Target, the 5' nucleotidase, deoxy (Pyrimidine), cytosolic type C protein (NT5C), archaeal: MKIGIDIDGVISNFVKTFARIVKNKYEIALKEEEIFCHDLFQVLGIPEEEAKELIRETLTQDLTLIPRARWGINELKQEHEIYLISARFKDLTTITENWLKSKKIPYDKILYLDEGNKHQASLQLDVIIEDNLKDAIGWLGKVKEILIFDHPWNRSLDVKKSFHRVRNWSEIVEFVKLASKITCSTHYSSTT
Starting binder, a minibinder of 64 residues: NSALRRIIRQLIELIALVKRKLREVGGDEGSEEYRIMQDVLEDLEEALARAIAELIAREREENQ

Folding the sequences together gives this model.
């Protein structure tokens, strides 16, 4: 299968480092409940350009991984094509790919696409893994399976029929294993 | 209750996004994409209604 994976919030623990930078620069301790959406300029109540500079600074740091992300991607890579799909700034591609190398994250392709426009890539993905509800909505009808990586900022929607919530990388690997077996059987009912 | 108000704001934004996407597809109301987006819209509107009802209930308790 072709598996699309968002970087920040799925592979990288972006928000952990972002919160530390905000605390160091503004002496503001961001609480988990205060990160209610992916639009960080709204969370901080600052100009969008200032938030972009904080995001840029965060992306230049040695970000930590989401637990078991390296293991999970290596498991998927054994039988599947891995597409990293990032809304990171395009002038940061070298920094991003160096970081992925340093963390030993394998992938077949990396695509840098504007936020809200990820689905415009001419990709025939079977699975996409997102943490941002706006991006996940963009994939509706464009990909077979949409996984939401559980975080406080995406819990406002209790996803039922259109999204599958996953709590960790072990659940991602198990879901993909089951989905790949079902994909070999293309029989489906149009009444469900 | 500030967390609940933030959730309500997020749900309103997501509903607006889905409604915009439905308009962009609107000439093909029989499509699977349209039906999927309509199902998501219904789920979002239901979640919003529950969140608003909860906010109203909490504010009544605070005014006691």
């Amino acid at each position: 299968m072709k598996i699309g994976i968002d970087i920040d919030g799925v592979i990288s623990n972006f928000v952990k480092t972002f919160a530390r930078i905000v605390k160091n620069k503004y002496e503001i301790a961001l609480k988990e409940e205060e990160i209610f959406c992916h639009d960080l300029f709204q969370v901080l109540g600052i100009p969008e350009e200032e938030a972009k500079e904080l995001i840029r600074e965060t992306l230049t740091q040695d970000l930590t991984l989401i637990p078991r992300a390296r293991w999970g991607i290596n498991e998927l890579k054994q039988e599947h094509e891995i597409y990293l799909i990032s809304a990171r700034f395009k002038d940061l591609t070298t920094i991003t790919e160096n970081w992925l190398k340093s963390k030993k994250i394998p992938y077949d392709k990396i695509l840098y696409l504007d936020e809200g426009n990820k689905h415009q890539a001419s990709l025939q993905l079977d699975v996409i893994i997102e943490d941002n509800l706006k991006d996940a909505i963009g994939w509706l009808g464009k990909v077979k399976e949409i996984l939401i990586f559980d975080h406080p900022w995406n819990r406002s929607l209790d996803v039922k029929k259109s999204f599958h919530r996953v709590r960790n990388w072990s659940e991602i690997v198990e879901f993909v294993k089951l989905a790949s077996k079902i994909t070999c059987s293309t029989h489906y009912s149009s009444t469900t | 209750n500030s967390a609940l108000r933030r959730i309500i704001r997020q749900l309103i934004e997501l509903i607006a996004l889905v409604k915009r996407k439905l308009r962009e597809v609107g000439g093909d109301e029989g499509s699977e994409e349209y039906r999927i987006m309509q199902d998501v819209l219904e789920d979002l509107e239901e979640a919003l209604a529950r969140a608003i009802a909860e906010l109203i209930a909490r504010e009544r308790e605070e005014n006691q």

Q: Where on the target does the binder sit?

A: It sits on a surface built from helix residues (Gln42, Val43, Leu133, Lys134, Ile137, Gly138) and loop residues (Phe36, Cys37, Asp39, Leu140, Gly141, Lys142, Trp153, Ser156, Leu157, Val159, Lys161, Ser162). The middle is largely greasy, with charged and polar groups around it.

Q: How does the starting binder meet that surface?

A: With two helices. On helix 1, Arg6 lies against the target's Phe36, Ile7 and Leu11 against Ser156, and Leu14, Leu17, Val18 and Lys21 around Ile137. Gln10 hydrogen-bonds to Ser156 and to the backbone of Phe36 and Trp153, while Glu13 pairs with Lys134. On helix 2, Glu33 forms a salt bridge with Lys142, Ile36 and Val40 cover Leu140, and Leu44 covers Leu157.

Q: What do the comparisons below rest on?

A: Structures and outcomes alike are computed, not measured: a model scores each predicted interface, and its verdict is the change in binding. Each mutant is compared with the baseline, the best design so far, which it replaces only if predicted to bind better.

Mutant 1: Q10K

Q: The binder's Gln10, on helix 1, hydrogen-bonds to the target's Ser156 and to the backbone of Phe36 and Trp153. Lysine is longer and positively charged. Is binding to the target diminished in the Q10K variant?

A: Yes, severely diminished, by prediction. The model finds no pose it trusts, so there are no new contacts to read. A likely reason is the loss of glutamine's hydrogen bonds. The baseline stays.

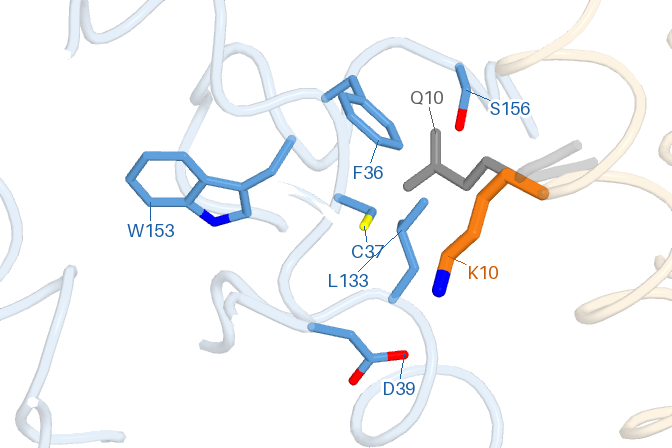
Q10K, with the old side chain in gray, the new one in orange and target residues, including Phe36, Trp153 and Ser156, in blue. In every panel, a dashed line is a polar contact in that particular model; some don't hold up in repeat predictions, and the text doesn't count them.

Mutant 2: S2R

Q: Ser2 is near the start of helix 1 and has no steady contact with the target. The change brings in a long, positive side chain. S2R: keep or toss, binding-wise?

A: Either; predicted binding is about the same. Arg2 finds no steady contact of its own, which probably explains why so little happens. The baseline is kept.

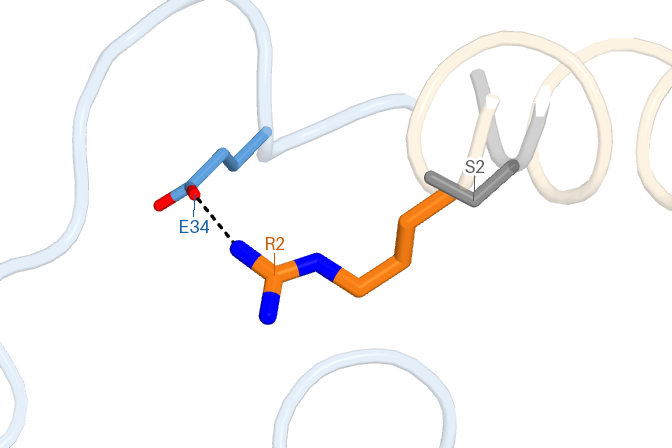
S2R, drawn with the target's Glu34.

Mutant 3: L17W

Q: Leu17, on helix 1, rests on the target's Lys134 and Ile137. Tryptophan is also largely greasy, but much bulkier. With respect to the target, does the L17W variant bind more tightly than the baseline?

A: No; binding is predicted to be weaker. Trp17 still covers Lys134 and Ile137, and Glu13 now hydrogen-bonds to Gln42 while Gln10 rests on Ser156. Yet Val18 and Lys21 lose Ile137, and Val40 loses Leu140. The extra bulk may disturb these neighbors. Leu17 stays.

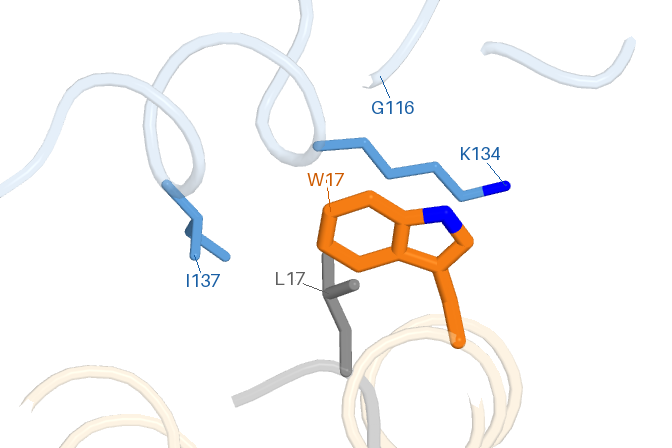
L17W, drawn with the target's Gly116, Lys134 and Ile137.

Mutant 4: Q10H

Q: Gln10 still holds Ser156 and the backbone of Phe36 and Trp153 through hydrogen bonds. Histidine is polar too, but carries a ring. I hope you don't mind my asking, but does Q10H reduce how well the binder holds onto the target?

A: Yes, the predicted hold is reduced, though less drastically than with lysine. His10 touches Cys37 instead, and glutamine's hydrogen bonds are gone, which is the likely cost. The baseline stays.

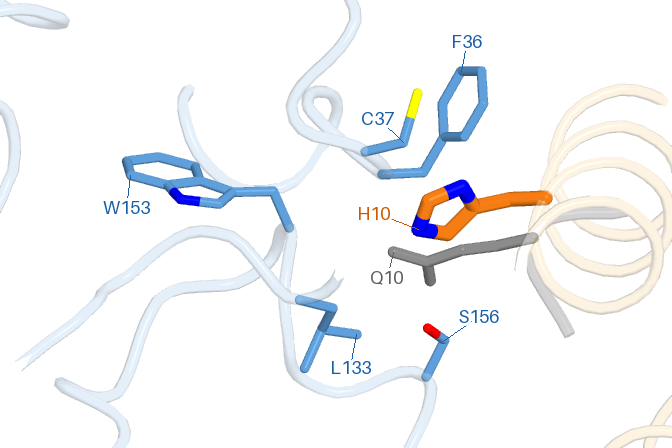
Q10H, drawn with the target's Phe36, Cys37, Leu133, Trp153 and Ser156.

Mutant 5: V40W

Q: Val40, on helix 2, is a small greasy residue against the target's Leu140. The change puts a large aromatic there. Is binding diminished in the V40W variant?

A: Yes, diminished, the model predicts, even though Trp40 reaches Ile137, Leu140, Leu157, Ser162 and Phe163, and Glu42 gains a salt bridge with Lys161. Meanwhile Glu33 loses its salt bridge with Lys142, and Ile36 loses Leu140. Perhaps the large ring gains its contacts at its neighbors' expense. Val40 stays.

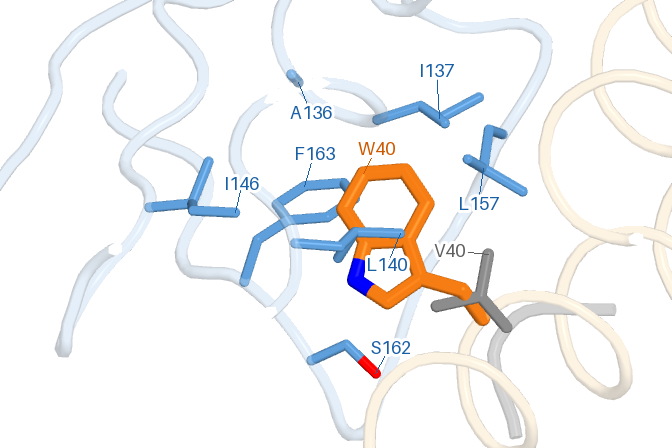
V40W, drawn with target residues including Ile137, Leu140, Leu157 and Phe163.

Mutant 6: I7L

Q: Ile7, on helix 1, lies against the target's Ser156. Leucine has the same atoms in a different branching. I7L: keep or toss, binding-wise?

A: Either; binding is predicted to be about the same. Leu7 keeps Ser156, although Gln10 loses its hydrogen bond to the backbone of Trp153 and Leu14 its contact with Lys134. The close match in size and greasiness probably accounts for the small effect. The baseline is kept.

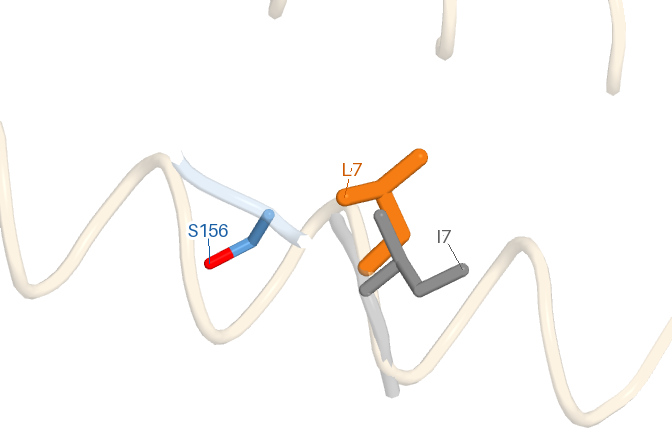
I7L, drawn with the target's Ser156.

Mutant 7: L14W

Q: Leu14, mid-helix 1, nestles among the target's Leu133, Lys134 and Ile137. Tryptophan would need much more room. Does the L14W variant bind more tightly than the baseline?

A: No; binding is predicted to be far weaker, and the model settles on no trustworthy pose. The indole is probably too large for the space leucine fills. Leu14 stays.

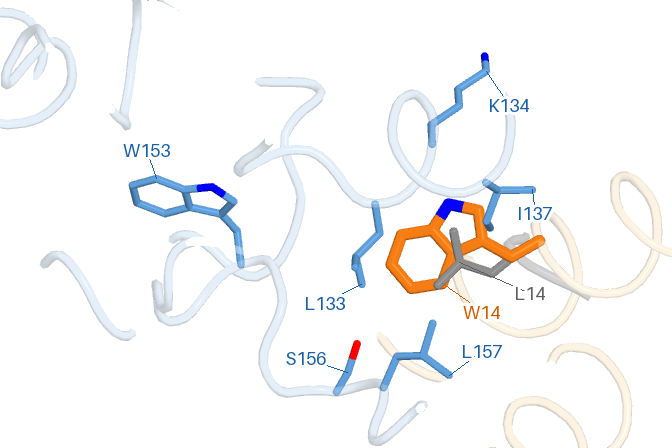
L14W, drawn with target residues including Leu133, Lys134, Ile137 and Trp153.

Mutant 8: E13S

Q: Glu13, on helix 1, has a salt bridge with the target's Lys134 but also sits near Asp39, a like charge. Serine is small and neutral. Does E13S reduce how well the binder holds onto the target?

A: No, the predicted hold is practically unaffected. Ser13 only grazes Lys134. Losing an attraction and a repulsion together may roughly balance out. The baseline is kept.

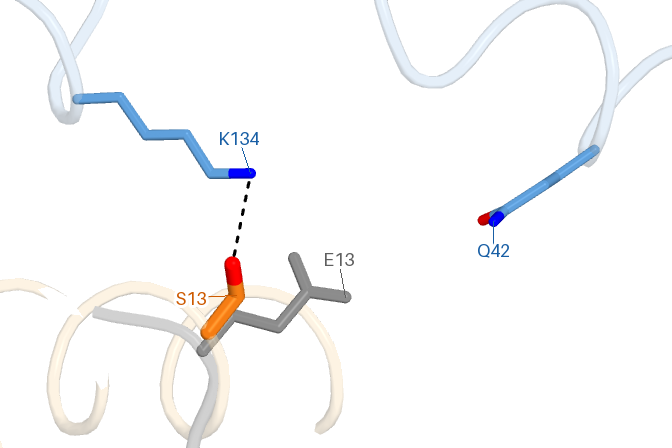
E13S, drawn with the target's Gln42 and Lys134.

Mutant 9: K21M

Q: Lys21, toward the end of helix 1, lies along the target's Ile137. Methionine is similarly long but uncharged. Is binding diminished in the K21M variant?

A: No; it is predicted to be enhanced. Met21 covers both Ile137 and Gly138, and Glu13 gains a hydrogen bond to His38. An uncharged, greasy chain probably suits Ile137 better than a charged one. K21M is carried forward as the new baseline.

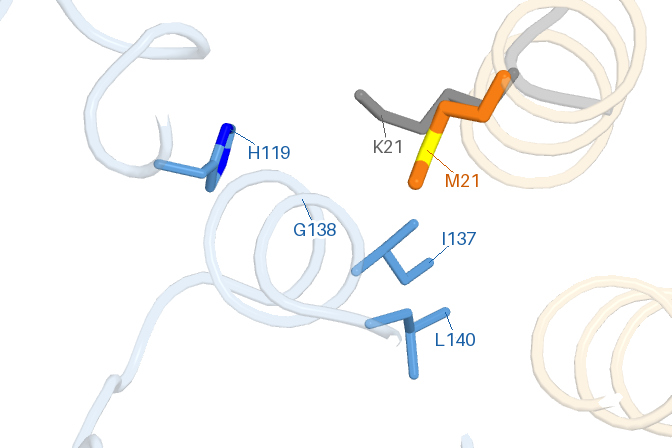
K21M, drawn with the target's His119, Ile137, Gly138 and Leu140.

Mutant 10: S2R

Q: With Met21 in place, the change at Ser2 is tried again; the serine still has no steady target contact. S2R: keep or toss, binding-wise?

A: Either; predicted binding again stays about the same. Arg2 now just brushes Glu34. The charges are opposite, but so slight a contact probably adds little. The baseline is kept.

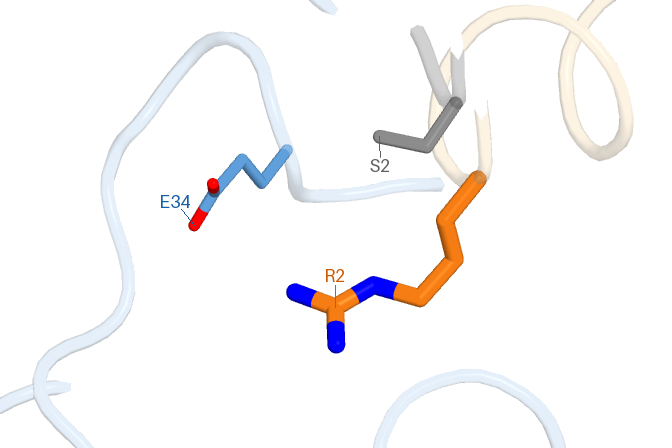
S2R on the Met21 background, drawn with the target's Glu34.

Mutant 11: D43E

Q: Asp43, on helix 2, touches the target's Val159. Glutamate keeps the negative charge on a slightly longer chain. Does the D43E variant bind more tightly than the baseline?

A: Yes, it is predicted to bind more tightly. Glu43 still touches Val159, while Ile7 loses Ser156 and Glu13 loses His38. The contacts do not explain the gain. D43E is carried forward alongside Met21.

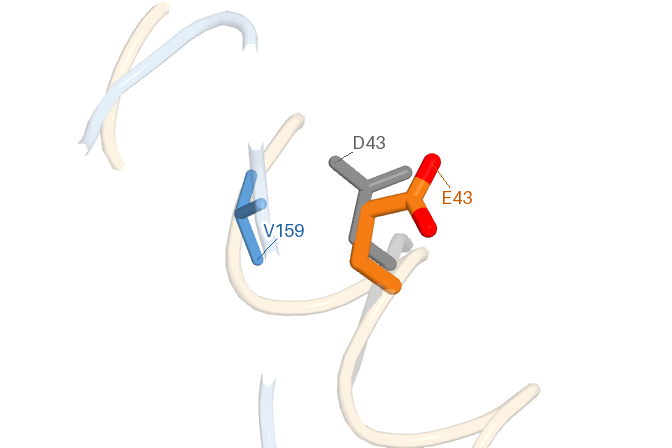
D43E, drawn with the target's Val159.

Mutant 12: L11F

Q: Leu11, on helix 1, rests on the target's Ser156. Phenylalanine swaps in a flat aromatic ring. Does L11F reduce how well the binder holds onto the target?

A: No, the hold is predicted to be about the same. Phe11 keeps Ser156, though Gln10 loses its hydrogen bond to the backbone of Trp153. Both side chains are greasy, which may be all this spot asks. Leu11 stays.

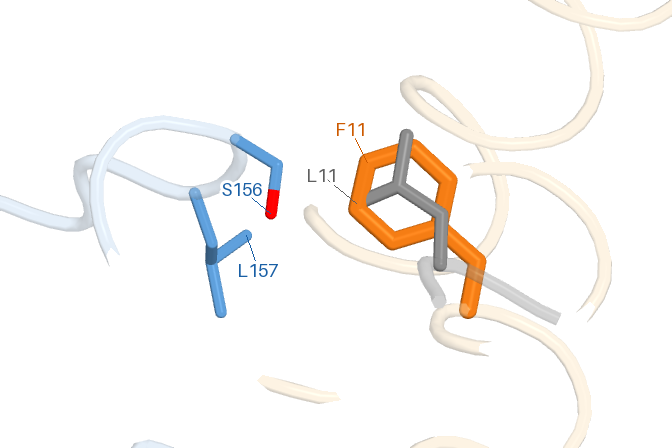
L11F, drawn with the target's Ser156 and Leu157.

Mutant 13: L14N

Q: Leu14 still covers Leu133, Lys134 and Ile137. Asparagine is close to leucine in size, but polar. Is binding diminished in the L14N variant?

A: Yes, greatly diminished, by prediction. Asn14 keeps only Ile137, and Gln10 loses the backbone of Trp153. Ile7 regains Ser156 and Arg9 gains a salt bridge with Asp39, but these do not rescue it. A polar side chain is probably a poor match for this greasy spot. The baseline stays.

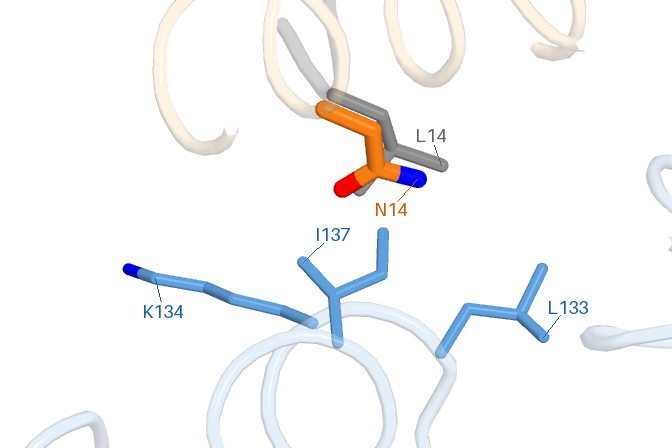
L14N, drawn with the target's Leu133, Lys134 and Ile137.

Mutant 14: L44A

Q: Leu44, on helix 2, covers the target's Leu157. Alanine trims it to a single methyl group. L44A: keep or toss, binding-wise?

A: Keep; binding is predicted to improve. Ala44 still touches Leu157, and Val40 adds a contact with Ile137. The smaller side chain may let its surroundings settle closer, though the contacts only hint at this. L44A joins Met21 and Glu43 in the new baseline.

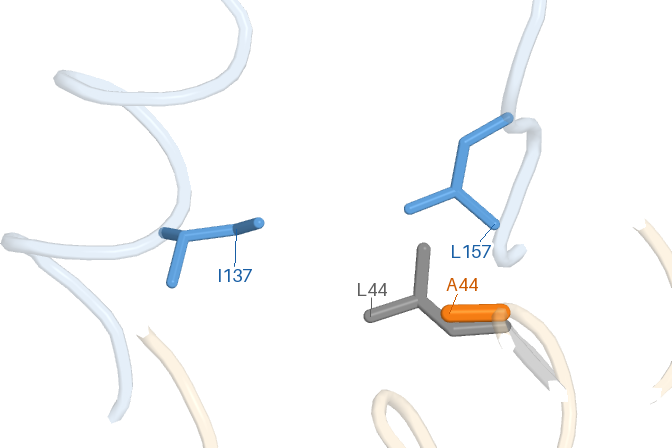
L44A, drawn with the target's Ile137 and Leu157.

Mutant 15: Q10A

Q: Gln10 keeps its hydrogen bonds to Ser156 and the backbone of Phe36 and Trp153. Alanine can offer no side-chain hydrogen bond. Does the Q10A variant bind more tightly than the baseline?

A: No; binding is predicted to be far weaker, with no pose the model trusts. As with lysine and histidine, the likely loss is glutamine's hydrogen bonding. Gln10 stays.

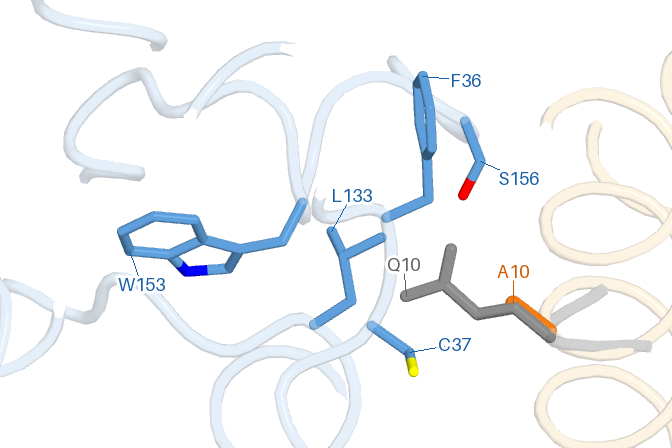
Q10A, laid onto the earlier design's pose and drawn with target residues including Phe36, Trp153 and Ser156.

Mutant 16: E13S

Q: Glu13 is tested again on the newer baseline, where it still pairs with Lys134 and sits near Asp39. Does E13S reduce how well the binder holds onto the target?

A: No, the hold is predicted to be about the same, as before. Ser13 makes only a marginal contact with His38. Again, a lost attraction and a relieved repulsion may offset each other. Glu13 stays.

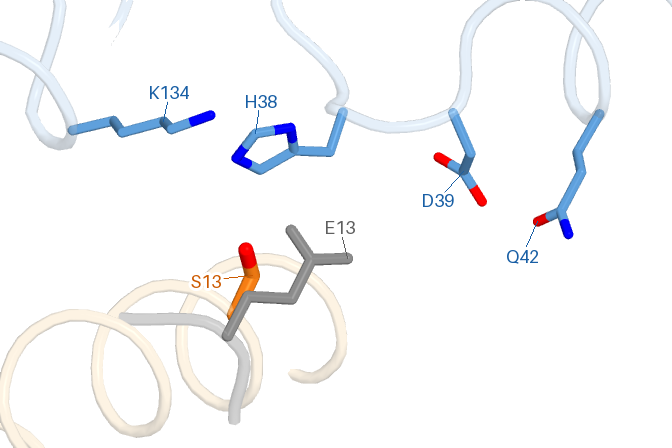
E13S on the newer baseline, drawn with the target's His38, Asp39, Gln42 and Lys134.

Mutant 17: Q38A

Q: Gln38, on helix 2, has no steady contact with the target. Alanine is smaller and nonpolar. Is binding diminished in the Q38A variant?

A: No, it is predicted to be about the same. Ala38 makes no steady contact either, so there was probably little to lose. The baseline is kept.

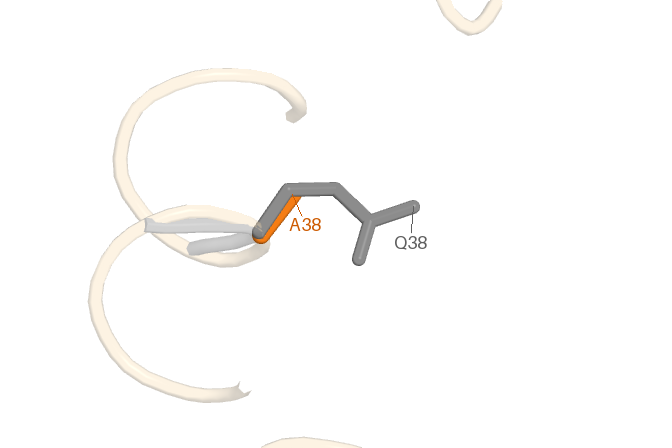
Q38A, with no target residue close enough to be drawn.

The best design

Q: Which design comes out on top?

A: The one combining K21M, D43E and L44A, predicted to bind far better than the starting binder: NSALRRIIRQLIELIALVKRMLREVGGDEGSEEYRIMQDVLEEAEEALARAIAELIAREREENQ

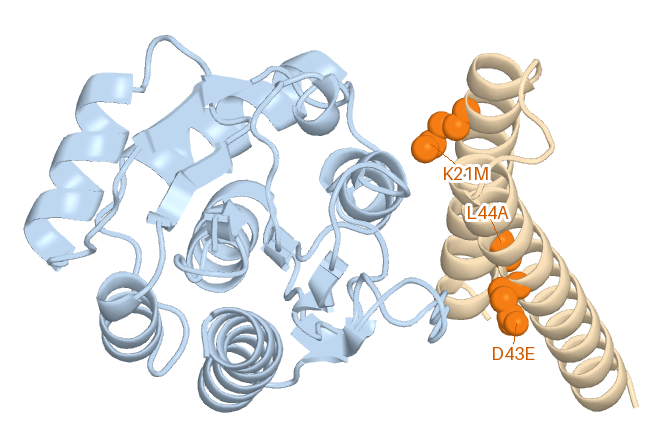
The whole final complex, with the target in pale blue, the binder in pale orange and the changed side chains as orange spheres.

What this target wants

Q: Which positions carry the interface, and what does each need?

A: The predictions favor glutamine at position 10, where lysine, histidine and alanine all do worse, and leucine at 14, where both a bulky aromatic and a polar residue fail badly. Around the target's Ile137 and Leu140, they favor greasy side chains of moderate size: Leu17, Val40 and, in place of lysine, Met21. Near Val159 and Leu157, Glu43 and the small Ala44 are favored, though why glutamate beats aspartate remains unclear.

Q: What is best avoided, and where is there freedom?

A: The predictions disfavor tryptophan at 14, 17 and 40, even where it gathers extra contacts, and any tested replacement for Gln10. Positions 7 and 11 accept the one greasy swap tried at each, and Glu13 can become serine with little change. Positions 2 and 38, off the main contact surface, matter little in the changes tried. Glu33's salt bridge with Lys142 persists in the final design, but no mutant tests it directly.